# Nanobody substitutions against a peptidase C39-like domain

## Target and site

The target is a peptidase C39-like domain-containing protein from Spirochaetia, possibly represented here by a single domain. The binder is a 120-residue nanobody, and both chains are numbered sequentially.

Target sequence: MSPVFQNNFEAGKGNALQACIASILNRALDEVPDFIQAPDYLQYLNRWLAEQGMAFLKIDLVNGELVHPTAAGLLLLLAGPSPRGSHRHIVVGRTANNGFECVHDPYPNGGGLAGEPLWAGFLLPLDPGLPE

Starting binder: QVQLQESGGGLVQAGGSLRLSCAASGSIFNFDLSGWYRQAPGKQRELLASIELSGSTDYADSVKDRFTISRDNAKNTVYLQINSLKPEDTAVYYCNSFTISKNGGAEPYWGQGTQVTVSS

Co-folded model of the target and the binder:
């Protein structure tokens, strides 16, 4: 994971998602599409990831947690309330023994989410039996 | 190296107002994102307001009724108008700006801070 910062901060149109995906994949910001500009960003994100042997799994959280526990140490996206307004924000997180930790906020000098995360997004290999 | 210089702090009575200024020393124009922070003794630094190059603004809920951020791109200066000041607004106020490359690299610029002290 290499920190990549967003460069569009407009509420509801900012590119935190692009920056988080770029950070997890160790890509420059301009090597990753700005998915939120598409009418269906999840469909675009999954099409783009499939070309690279991956998929995006978005999971709604219950009280800021996964319904079923998972292994610690997984990189993921966390979406939740922004500290800067009424819109949602996305950060790079990691699964921990007790929920999640924020490991990179693409907002410069950001302090992460303003409350409990609302959903988690995992990047998964389509075929985990293939070598990396 | 480019430095940001805050000014406009000082001692003010509760209910008063101040206008803080943050000017760049150098030739950098068009910061992608600028913000004002404050830090009281023994507390963490908190973001109060931010403004992007297009003029869009965001505020912390604690100050949105009393504080206004603005920018003058011709003067390369960012302002914070702080009204209806309370003793709990006493802190060092910092400005911060970023240039962000198309690759997503952020270059931060910080000022040294200006003291605001609100007496009852």
């Amino acid at each position: 994971m290499s920190p990549v910062f967003q460069n569009n901060f407009e509420a509801g149109k900012g590119n935190a998602l692009q920056a988080c995906i770029a950070s997890i994949l160790n890509r420059a910001l301009d090597e990753v599409p700005d998915f939120i500009q598409a009418p269906d960003y999840l469909q675009y994100l999954n099409r783009w990831l499939a070309e690279q042997g991956m998929a995006f799994l978005k999971i709604d959280l219950v009280n800021g947690e996964l319904v079923h526990p998972t292994a610690a140490g997984l990189l993921l996206l966390l979406a939740g309330p922004s500290p800067r307004g009424s819109h949602r924000h996305i950060v790079v997180g990691r699964t921990a023994n007790n929920g999640f930790e924020c490991v990179h906020d693409p907002y410069p000098n950001g302090g992460g989410l303003a409350g409990e995360p609302l959903w988690a997004g995992f990047l998964l290999p389509l075929d985990p039996g293939l070598p990396e | 190296q480019v430095q940001l210089q805050e000014s406009g702090g000082g001692l003010v009575q509760a209910g008063g107002s101040l206008r803080l200024s943050c000017a760049a020393s150098g030739s950098i124009f068009n910061f992608d994102l600028s913000g004002w922070y404050r830090q009281a003794p023994g507390k963490q630094r908190e973001l109060l307001a931010s403004i992007e190059l297009s003029g869009s603004t965001d505020y912390a809920d604690s100050v949105k009724d009393r504080f206004t951020i603005s920018r003058d791109n011709a003067k390369n200066t960012v302002y914070l108008q702080i009204n209806s000041l309370k003793p709990e607004d006493t802190a060092v106020y910092y400005c911060n700006s970023f240039t962000i490359s198309k690759n997503g690299g952020a270059e931060p610029y910080w000022g040294q801070g200006t003291q605001v002290t609100v007496s009852s």

The site consists mostly of target loops, including Phe5 to Phe9, Arg84 and Tyr107 to Asn109, with a helical contribution from Leu29. The binder meets it mainly through its three hypervariable loops, CDR1, CDR2 and CDR3.

Every effect reported here rests on a model's scoring of a predicted interface, so structures and outcomes alike are computed rather than measured. Each trial makes substitutions in the template, the best binder so far, and is compared with it.

## Trial 1: Ile28→Thr, Asp32→Tyr, Pro108→Glu

With Ile28→Thr and Asp32→Tyr in CDR1 and Pro108→Glu in CDR3, the modelled interface deteriorates sharply. No reliable binding arrangement is predicted. Of the original residues, only Asp32 makes even a faint contact, with target Phe9. An altered loop shape is one possible cause, since the binder's proline restricts its backbone.

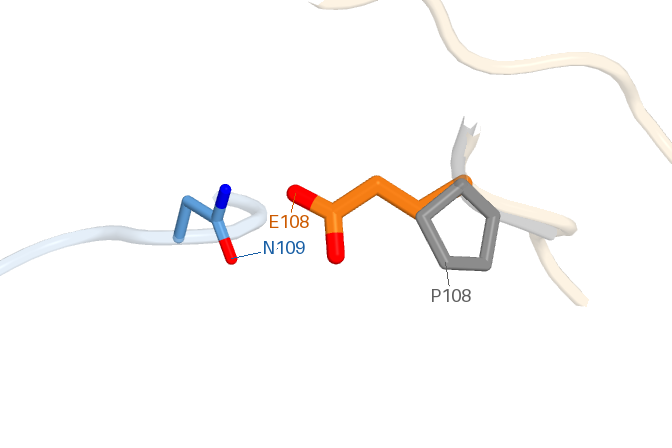
Binder Pro108→Glu near target Asn109, overlaid on the template's pose, with the old side chain gray, the new one orange and target residues blue. Each close-up shows one of several predicted models, with close polar atoms joined by dashes; the text follows the consensus of the predictions, so the two can differ.

## Trial 2: Asp32→Glu, Gly104→Ile, Ala106→Ser

Asp32→Glu, Gly104→Ile and Ala106→Ser are strongly disfavored by the calculation, which cannot place the binder with confidence. In the template, Gly104 forms a backbone-to-backbone hydrogen bond with target Phe5, and Ala106 rests against the same residue. Branched isoleucine may crowd this close approach, although the substitutions are not tested separately.

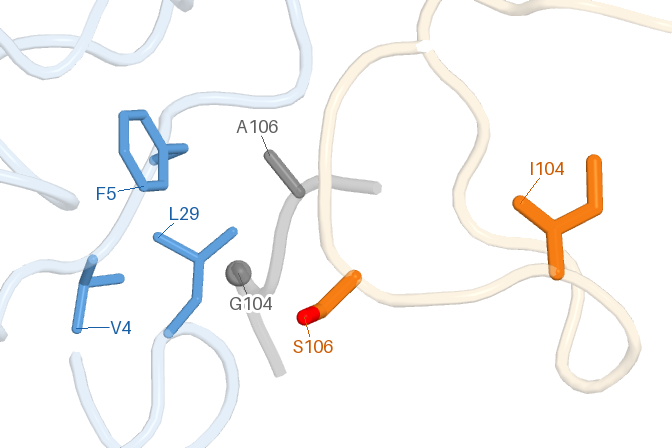
Gly104→Ile and Ala106→Ser, overlaid on the template's pose, with target Val4, Phe5 and Leu29.

## Trial 3: Leu33→Ile

Leu33→Ile in CDR1 decreases predicted affinity. The leucine lies against target Phe9, Tyr107 and Pro108, whereas the isoleucine variant has no dependable pose. The two side chains are equally large and both hydrophobic, which suggests that this patch is sensitive to where the side chain branches.

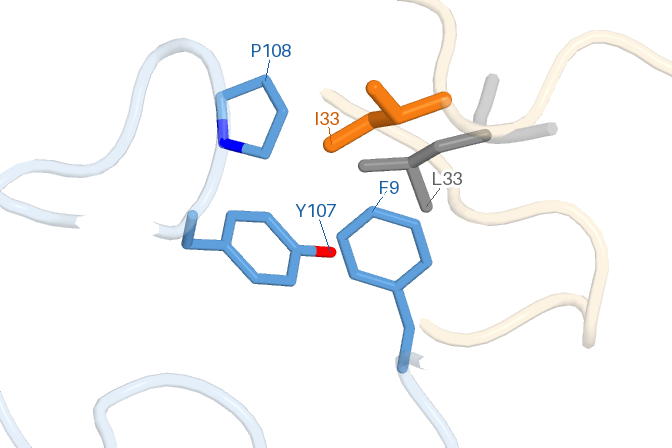
Leu33→Ile with target Phe9, Tyr107 and Pro108.

## Trial 4: Ser101→Asp

Ser101→Asp in CDR3 increases predicted affinity, and the variant becomes the template. The serine only grazes target Asn7, and the aspartate makes no persistent contact. The contacts therefore do not explain the gain, which might arise from loop conformation or overall charge.

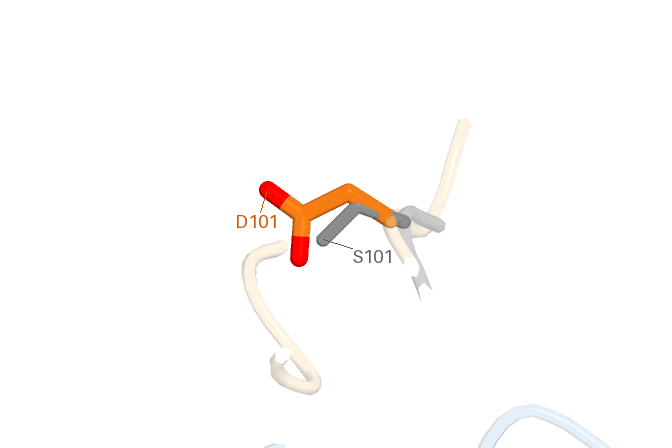
Ser101→Asp, with no target residue near enough to be drawn.

## Trial 5: Glu52→Ser, Phe98→Trp, Asn103→Met

The variant carrying Glu52→Ser, Phe98→Trp and Asn103→Met is far inferior by the score, and its placement is uncertain. All three original residues engage the target. Glu52 in CDR2 touches Phe9 and hydrogen-bonds to the Glu10 backbone. In CDR3, Phe98 covers target Pro108 and Asn109, while Asn103 touches Ala28 and pairs with the Leu29 backbone. Serine may be too short, or tryptophan too bulky, to preserve this fit.

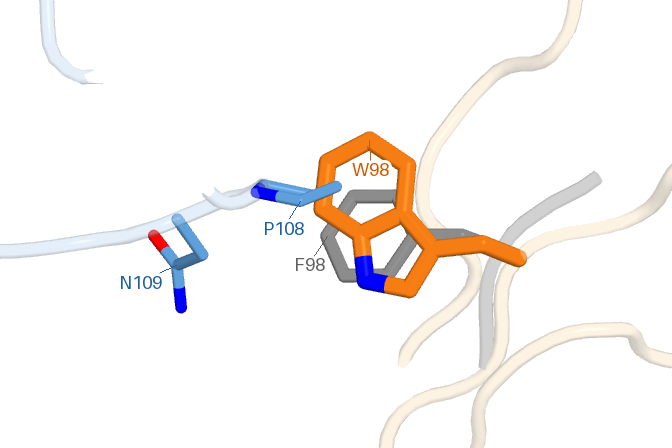
Phe98→Trp, overlaid on the template's pose, with target Pro108 and Asn109.

## Trial 6: Glu52→Tyr, Asp58→Val, Asn103→Lys

Together, Glu52→Tyr, Asp58→Val and Asn103→Lys are expected to hurt considerably. No convincing complex emerges. CDR2 loses both the carboxylate that bonds to the target's Glu10 backbone and the one lying loosely beside target Arg84, while CDR3 gains a positive charge. Any of these changes could contribute.

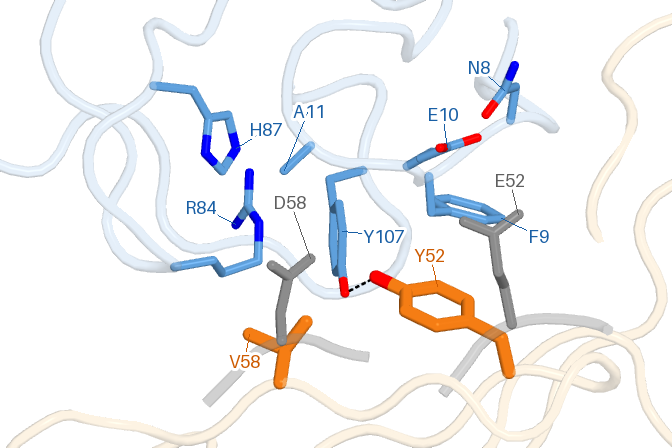
Glu52→Tyr and Asp58→Val with target Asn8 to Ala11, Arg84, His87 and Tyr107.

## Trial 7: Ser50→Lys, Asp101→Asn, Gly104→Asp

Predicted affinity decreases steeply with Ser50→Lys, Asp101→Asn and Gly104→Asp, and the pose becomes unreliable. A long lysine replaces the CDR2 serine that hydrogen-bonds to target Tyr107, and position 101 loses its recently added charge. Position 104 again acquires a side chain beside target Phe5, possibly obstructing the backbone bond.

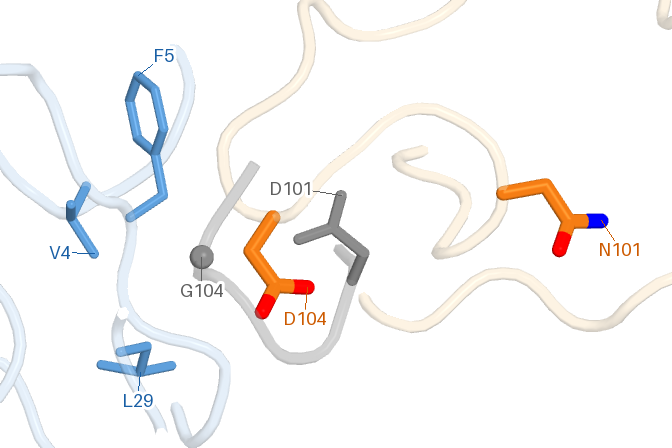
Asp101→Asn and Gly104→Asp, overlaid on the template's pose, with target Val4, Phe5 and Leu29.

## Trial 8: Asp32→Asn, Ser54→Gly, Asn103→Ser

With Asp32→Asn, Ser54→Gly and Asn103→Ser, the modelled interface improves, and all three enter the template. Ser103 gives up the packing on target Ala28 but keeps the backbone bond to Leu29. Asn32 brushes target Asn7 and Phe9, and CDR2 position 54 makes no lasting contact before or after.

Elsewhere, binder Asp58 settles against target Arg84, and Glu52 loses its bond to target Glu10. Neutralizing position 32 beside an aromatic ring may help, but no single substitution can be credited.

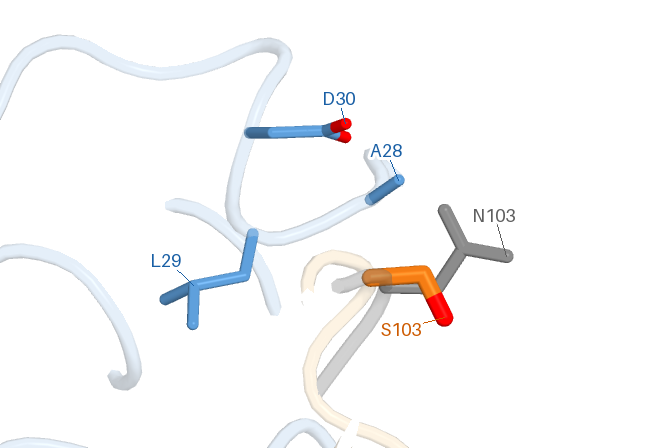
Asn103→Ser with target Ala28, Leu29 and Asp30.

## Trial 9: Asn32→Ile, Ser56→Gly, Asp58→Asn

The combination of Asn32→Ile, Ser56→Gly and Asp58→Asn is heavily disfavored by the calculation. Ile32 touches the target as lightly as asparagine does, and Gly56 in CDR2 loses slight contacts with target Glu10 and Ala11. Asn58 exchanges packing on target Arg84 for a hydrogen bond to the Phe9 backbone.

Binder Leu47, in the framework, now packs against Arg84, Glu52 regains its bond to Glu10, and Ile100 in CDR3 loses its packing on target Gln6. These mixed changes do not account for so large a decline.

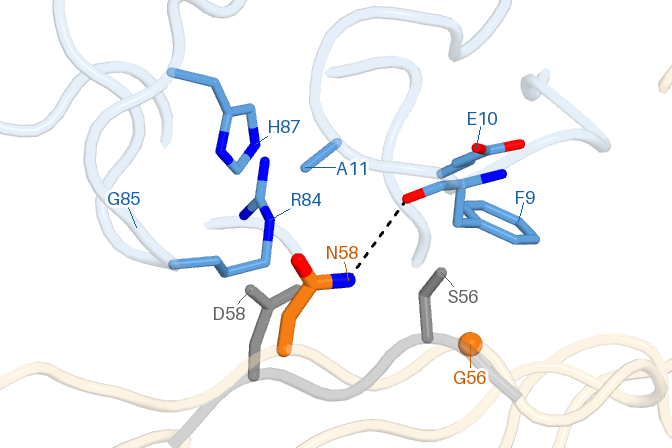
Ser56→Gly and Asp58→Asn with target Phe9 to Ala11, Arg84, Gly85 and His87.

## Trial 10: Leu33→Ile, Asp58→Leu, Phe98→Tyr

Leu33→Ile, Asp58→Leu and Phe98→Tyr produce a large decrease in predicted affinity. Ile33 retains target Phe9 and Tyr107 but no longer packs on Pro108, consistent with the poorer fit inferred in trial 3. Leu58 still lies against target Arg84, without a complementary charge. Tyr98 keeps the phenylalanine's contacts, so any cost of its hydroxyl is not apparent.

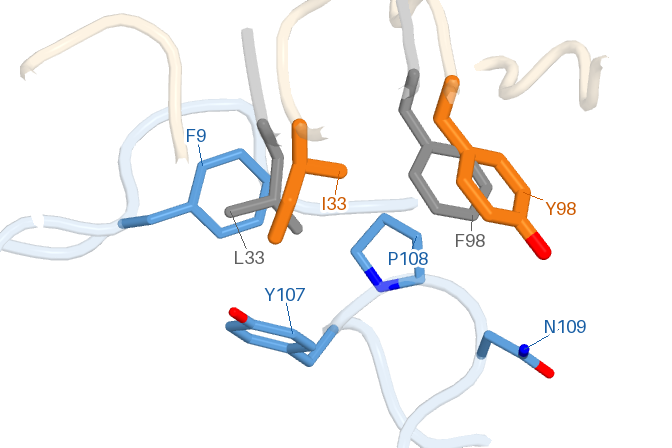
Leu33→Ile and Phe98→Tyr with target Phe9, Tyr107, Pro108 and Asn109.

## Trial 11: Asp58→Asn, Thr99→Tyr, Ala106→Arg

The variant with Asp58→Asn, Thr99→Tyr and Ala106→Arg is superior by the score and becomes the template. Arg106 keeps alanine's contact with target Phe5 and also reaches target Pro108, packing against it and hydrogen-bonding to its backbone. Arginine suits both roles, having a long aliphatic stem and a tip that donates hydrogen bonds, although its contribution is not isolated. Asn58 stays against target Arg84, and CDR3 position 99 remains without steady contact.

Neighboring binder residues also adjust. Asn32 now packs on target Phe9, while Leu33 trades Phe9 for Asn109. Glu52 replaces Ser50 as the hydrogen-bond partner of target Tyr107, and Ile100 loses its packing on Gln6.

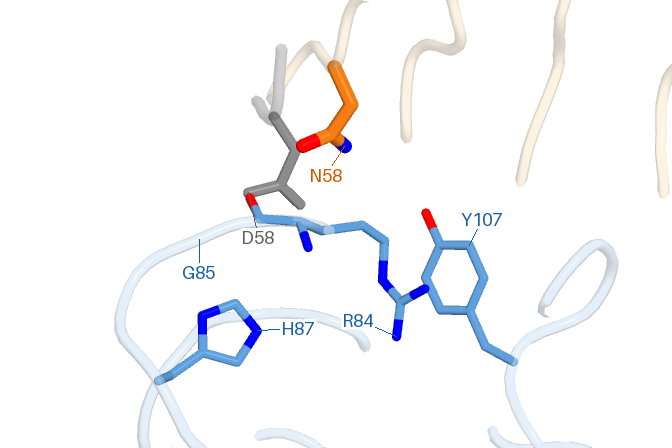
Asp58→Asn with target Arg84, Gly85, His87 and Tyr107.

## Trial 12: Phe98→Ile, Glu107→Asp, Pro108→Glu

The modelled interface deteriorates severely with Phe98→Ile, Glu107→Asp and Pro108→Glu, all in CDR3. No trustworthy pose remains. Of the original residues, only Phe98 has steady contacts, with target Pro108 and Asn109. Aromatic rings stack well on proline, so losing the ring may matter, as may an indirect change in loop shape.

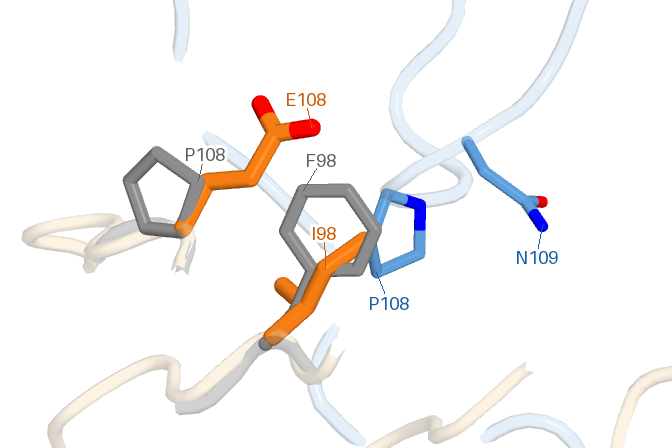
Binder Phe98→Ile and Pro108→Glu, overlaid on the template's pose, with target Pro108 and Asn109.

## Trial 13: Ile28→Thr, Phe29→Glu, Phe98→Ile

Ile28→Thr, Phe29→Glu and Phe98→Ile are expected to hurt greatly, and the binder's position is unresolved. The ring facing target Pro108 is again removed. Binder Ile28 and Phe29 make no consistent target contact, but making them polar could disturb the packing that supports CDR1.

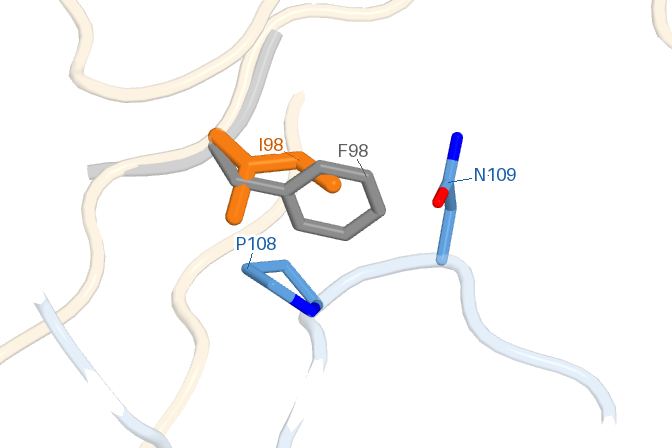
Phe98→Ile, overlaid on the template's pose, with target Pro108 and Asn109.

## Trial 14: Asn32→Arg, Phe98→Val, Gly104→Lys

Asn32→Arg, Phe98→Val and Gly104→Lys give a variant that is much inferior by the score and has no secure pose. Long cationic side chains replace compact residues beside target Phe9 and Phe5, and valine offers less surface to target Pro108 and Asn109. Crowding and lost packing are both plausible.

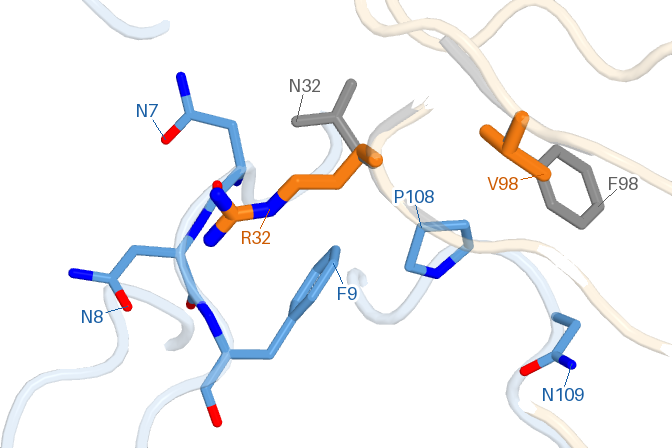
Asn32→Arg and Phe98→Val, overlaid on the template's pose, with target Asn7 to Phe9, Pro108 and Asn109.

## Trial 15: Asn32→Phe, Ser103→Phe, Gly104→Leu

With Asn32→Phe, Ser103→Phe and Gly104→Leu, predicted affinity decreases drastically. The model finds no credible arrangement. In the template, Asn32 rests on target Phe9, while Ser103 and Gly104 bond to target Leu29 and Phe5 through their backbones. Added hydrophobic bulk may prevent the close approach that these bonds require.

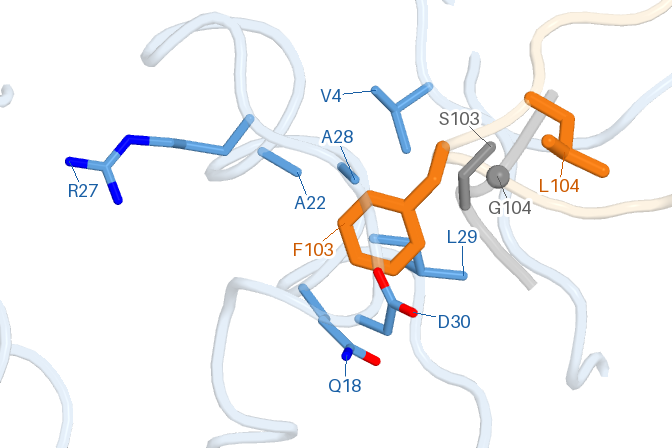
Ser103→Phe and Gly104→Leu, overlaid on the template's pose, with target Val4, Gln18, Ala22 and Arg27 to Asp30.

## Trial 16: Lys102→Arg

Lys102→Arg in CDR3 is strongly disfavored by the calculation. The lysine only skims target Leu29 and Asp30, whereas the arginine packs against Asp30 and forms both a salt bridge and a backbone hydrogen bond with it. However, binder Leu33 loses its packing on target Asn109, and Glu52 loses its bond to target Tyr107. The new attachment may shift the binder at the expense of these contacts.

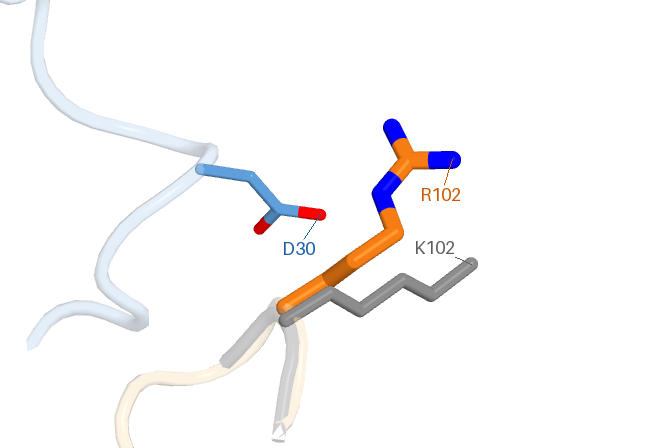
Lys102→Arg with target Asp30.

## Trial 17: Gly104→Lys

Gly104→Lys makes the modelled interface deteriorate profoundly. The template's backbone bond to target Phe5 gives way to a complex that cannot be confidently modelled. Here the effect belongs to position 104 alone. Isoleucine, aspartate and leucine at this position also accompany large losses, which suggests a need for glycine's small size or backbone freedom more than an aversion to one charge.

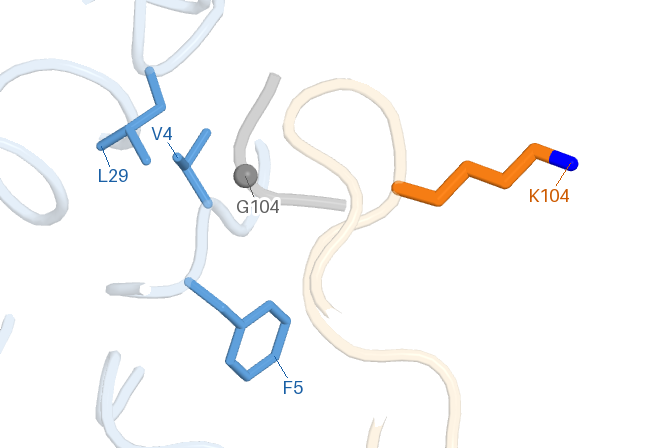
Gly104→Lys, overlaid on the template's pose, with target Val4, Phe5 and Leu29.

## Final design

The best design is the template from trial 11. It carries Asp32→Asn, Ser54→Gly, Asp58→Asn, Thr99→Tyr, Ser101→Asp, Asn103→Ser and Ala106→Arg. It is far superior to the starting binder by the score, and its interface is predicted with confidence.

Final binder: QVQLQESGGGLVQAGGSLRLSCAASGSIFNFNLSGWYRQAPGKQRELLASIELGGSTNYADSVKDRFTISRDNAKNTVYLQINSLKPEDTAVYYCNSFYIDKSGGREPYWGQGTQVTVSS

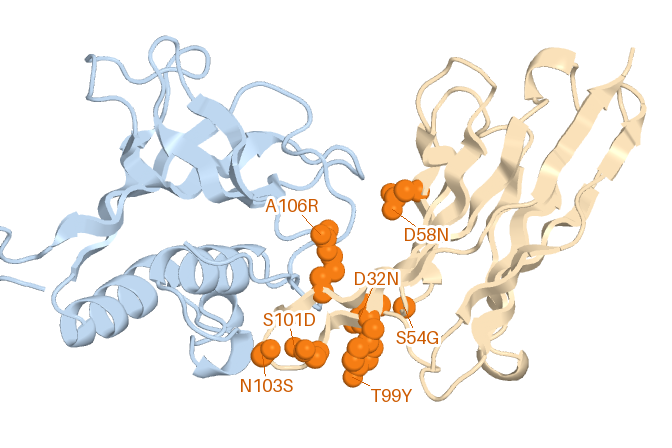
The final complex, with the target pale blue, the binder pale orange and the side chains that differ from the start as orange spheres.

## What the predictions favor

The predictions favor nonpolar packing around target Pro108, supplied by binder Leu33, Phe98, Ile100 and Arg106. Position 33 prefers leucine to its isomer. Phenylalanine appears best at 98, although every alternative comes with other substitutions. Ile100 also covers target Phe5 and Asn7, and the long Arg106 bridges Phe5 and the Pro108 backbone.

Small residues are favored where CDR3 pairs with the target backbone: serine at 103 against Leu29 and, most clearly, glycine at 104 against Phe5. Polar residues complete the interface, with binder Asn32 and Glu52 on target Phe9, Glu52 bonded to target Tyr107, and Asn58 beside target Arg84. Aspartate is preferred to serine at binder position 101 despite making no steady contact.

The calculations argue against a side chain at 104, isoleucine at 33 and arginine at 102, where a new salt bridge accompanies a large net loss. Less directly, they discourage bulky residues at 32 and 103 and replacement of the binder's own Pro108.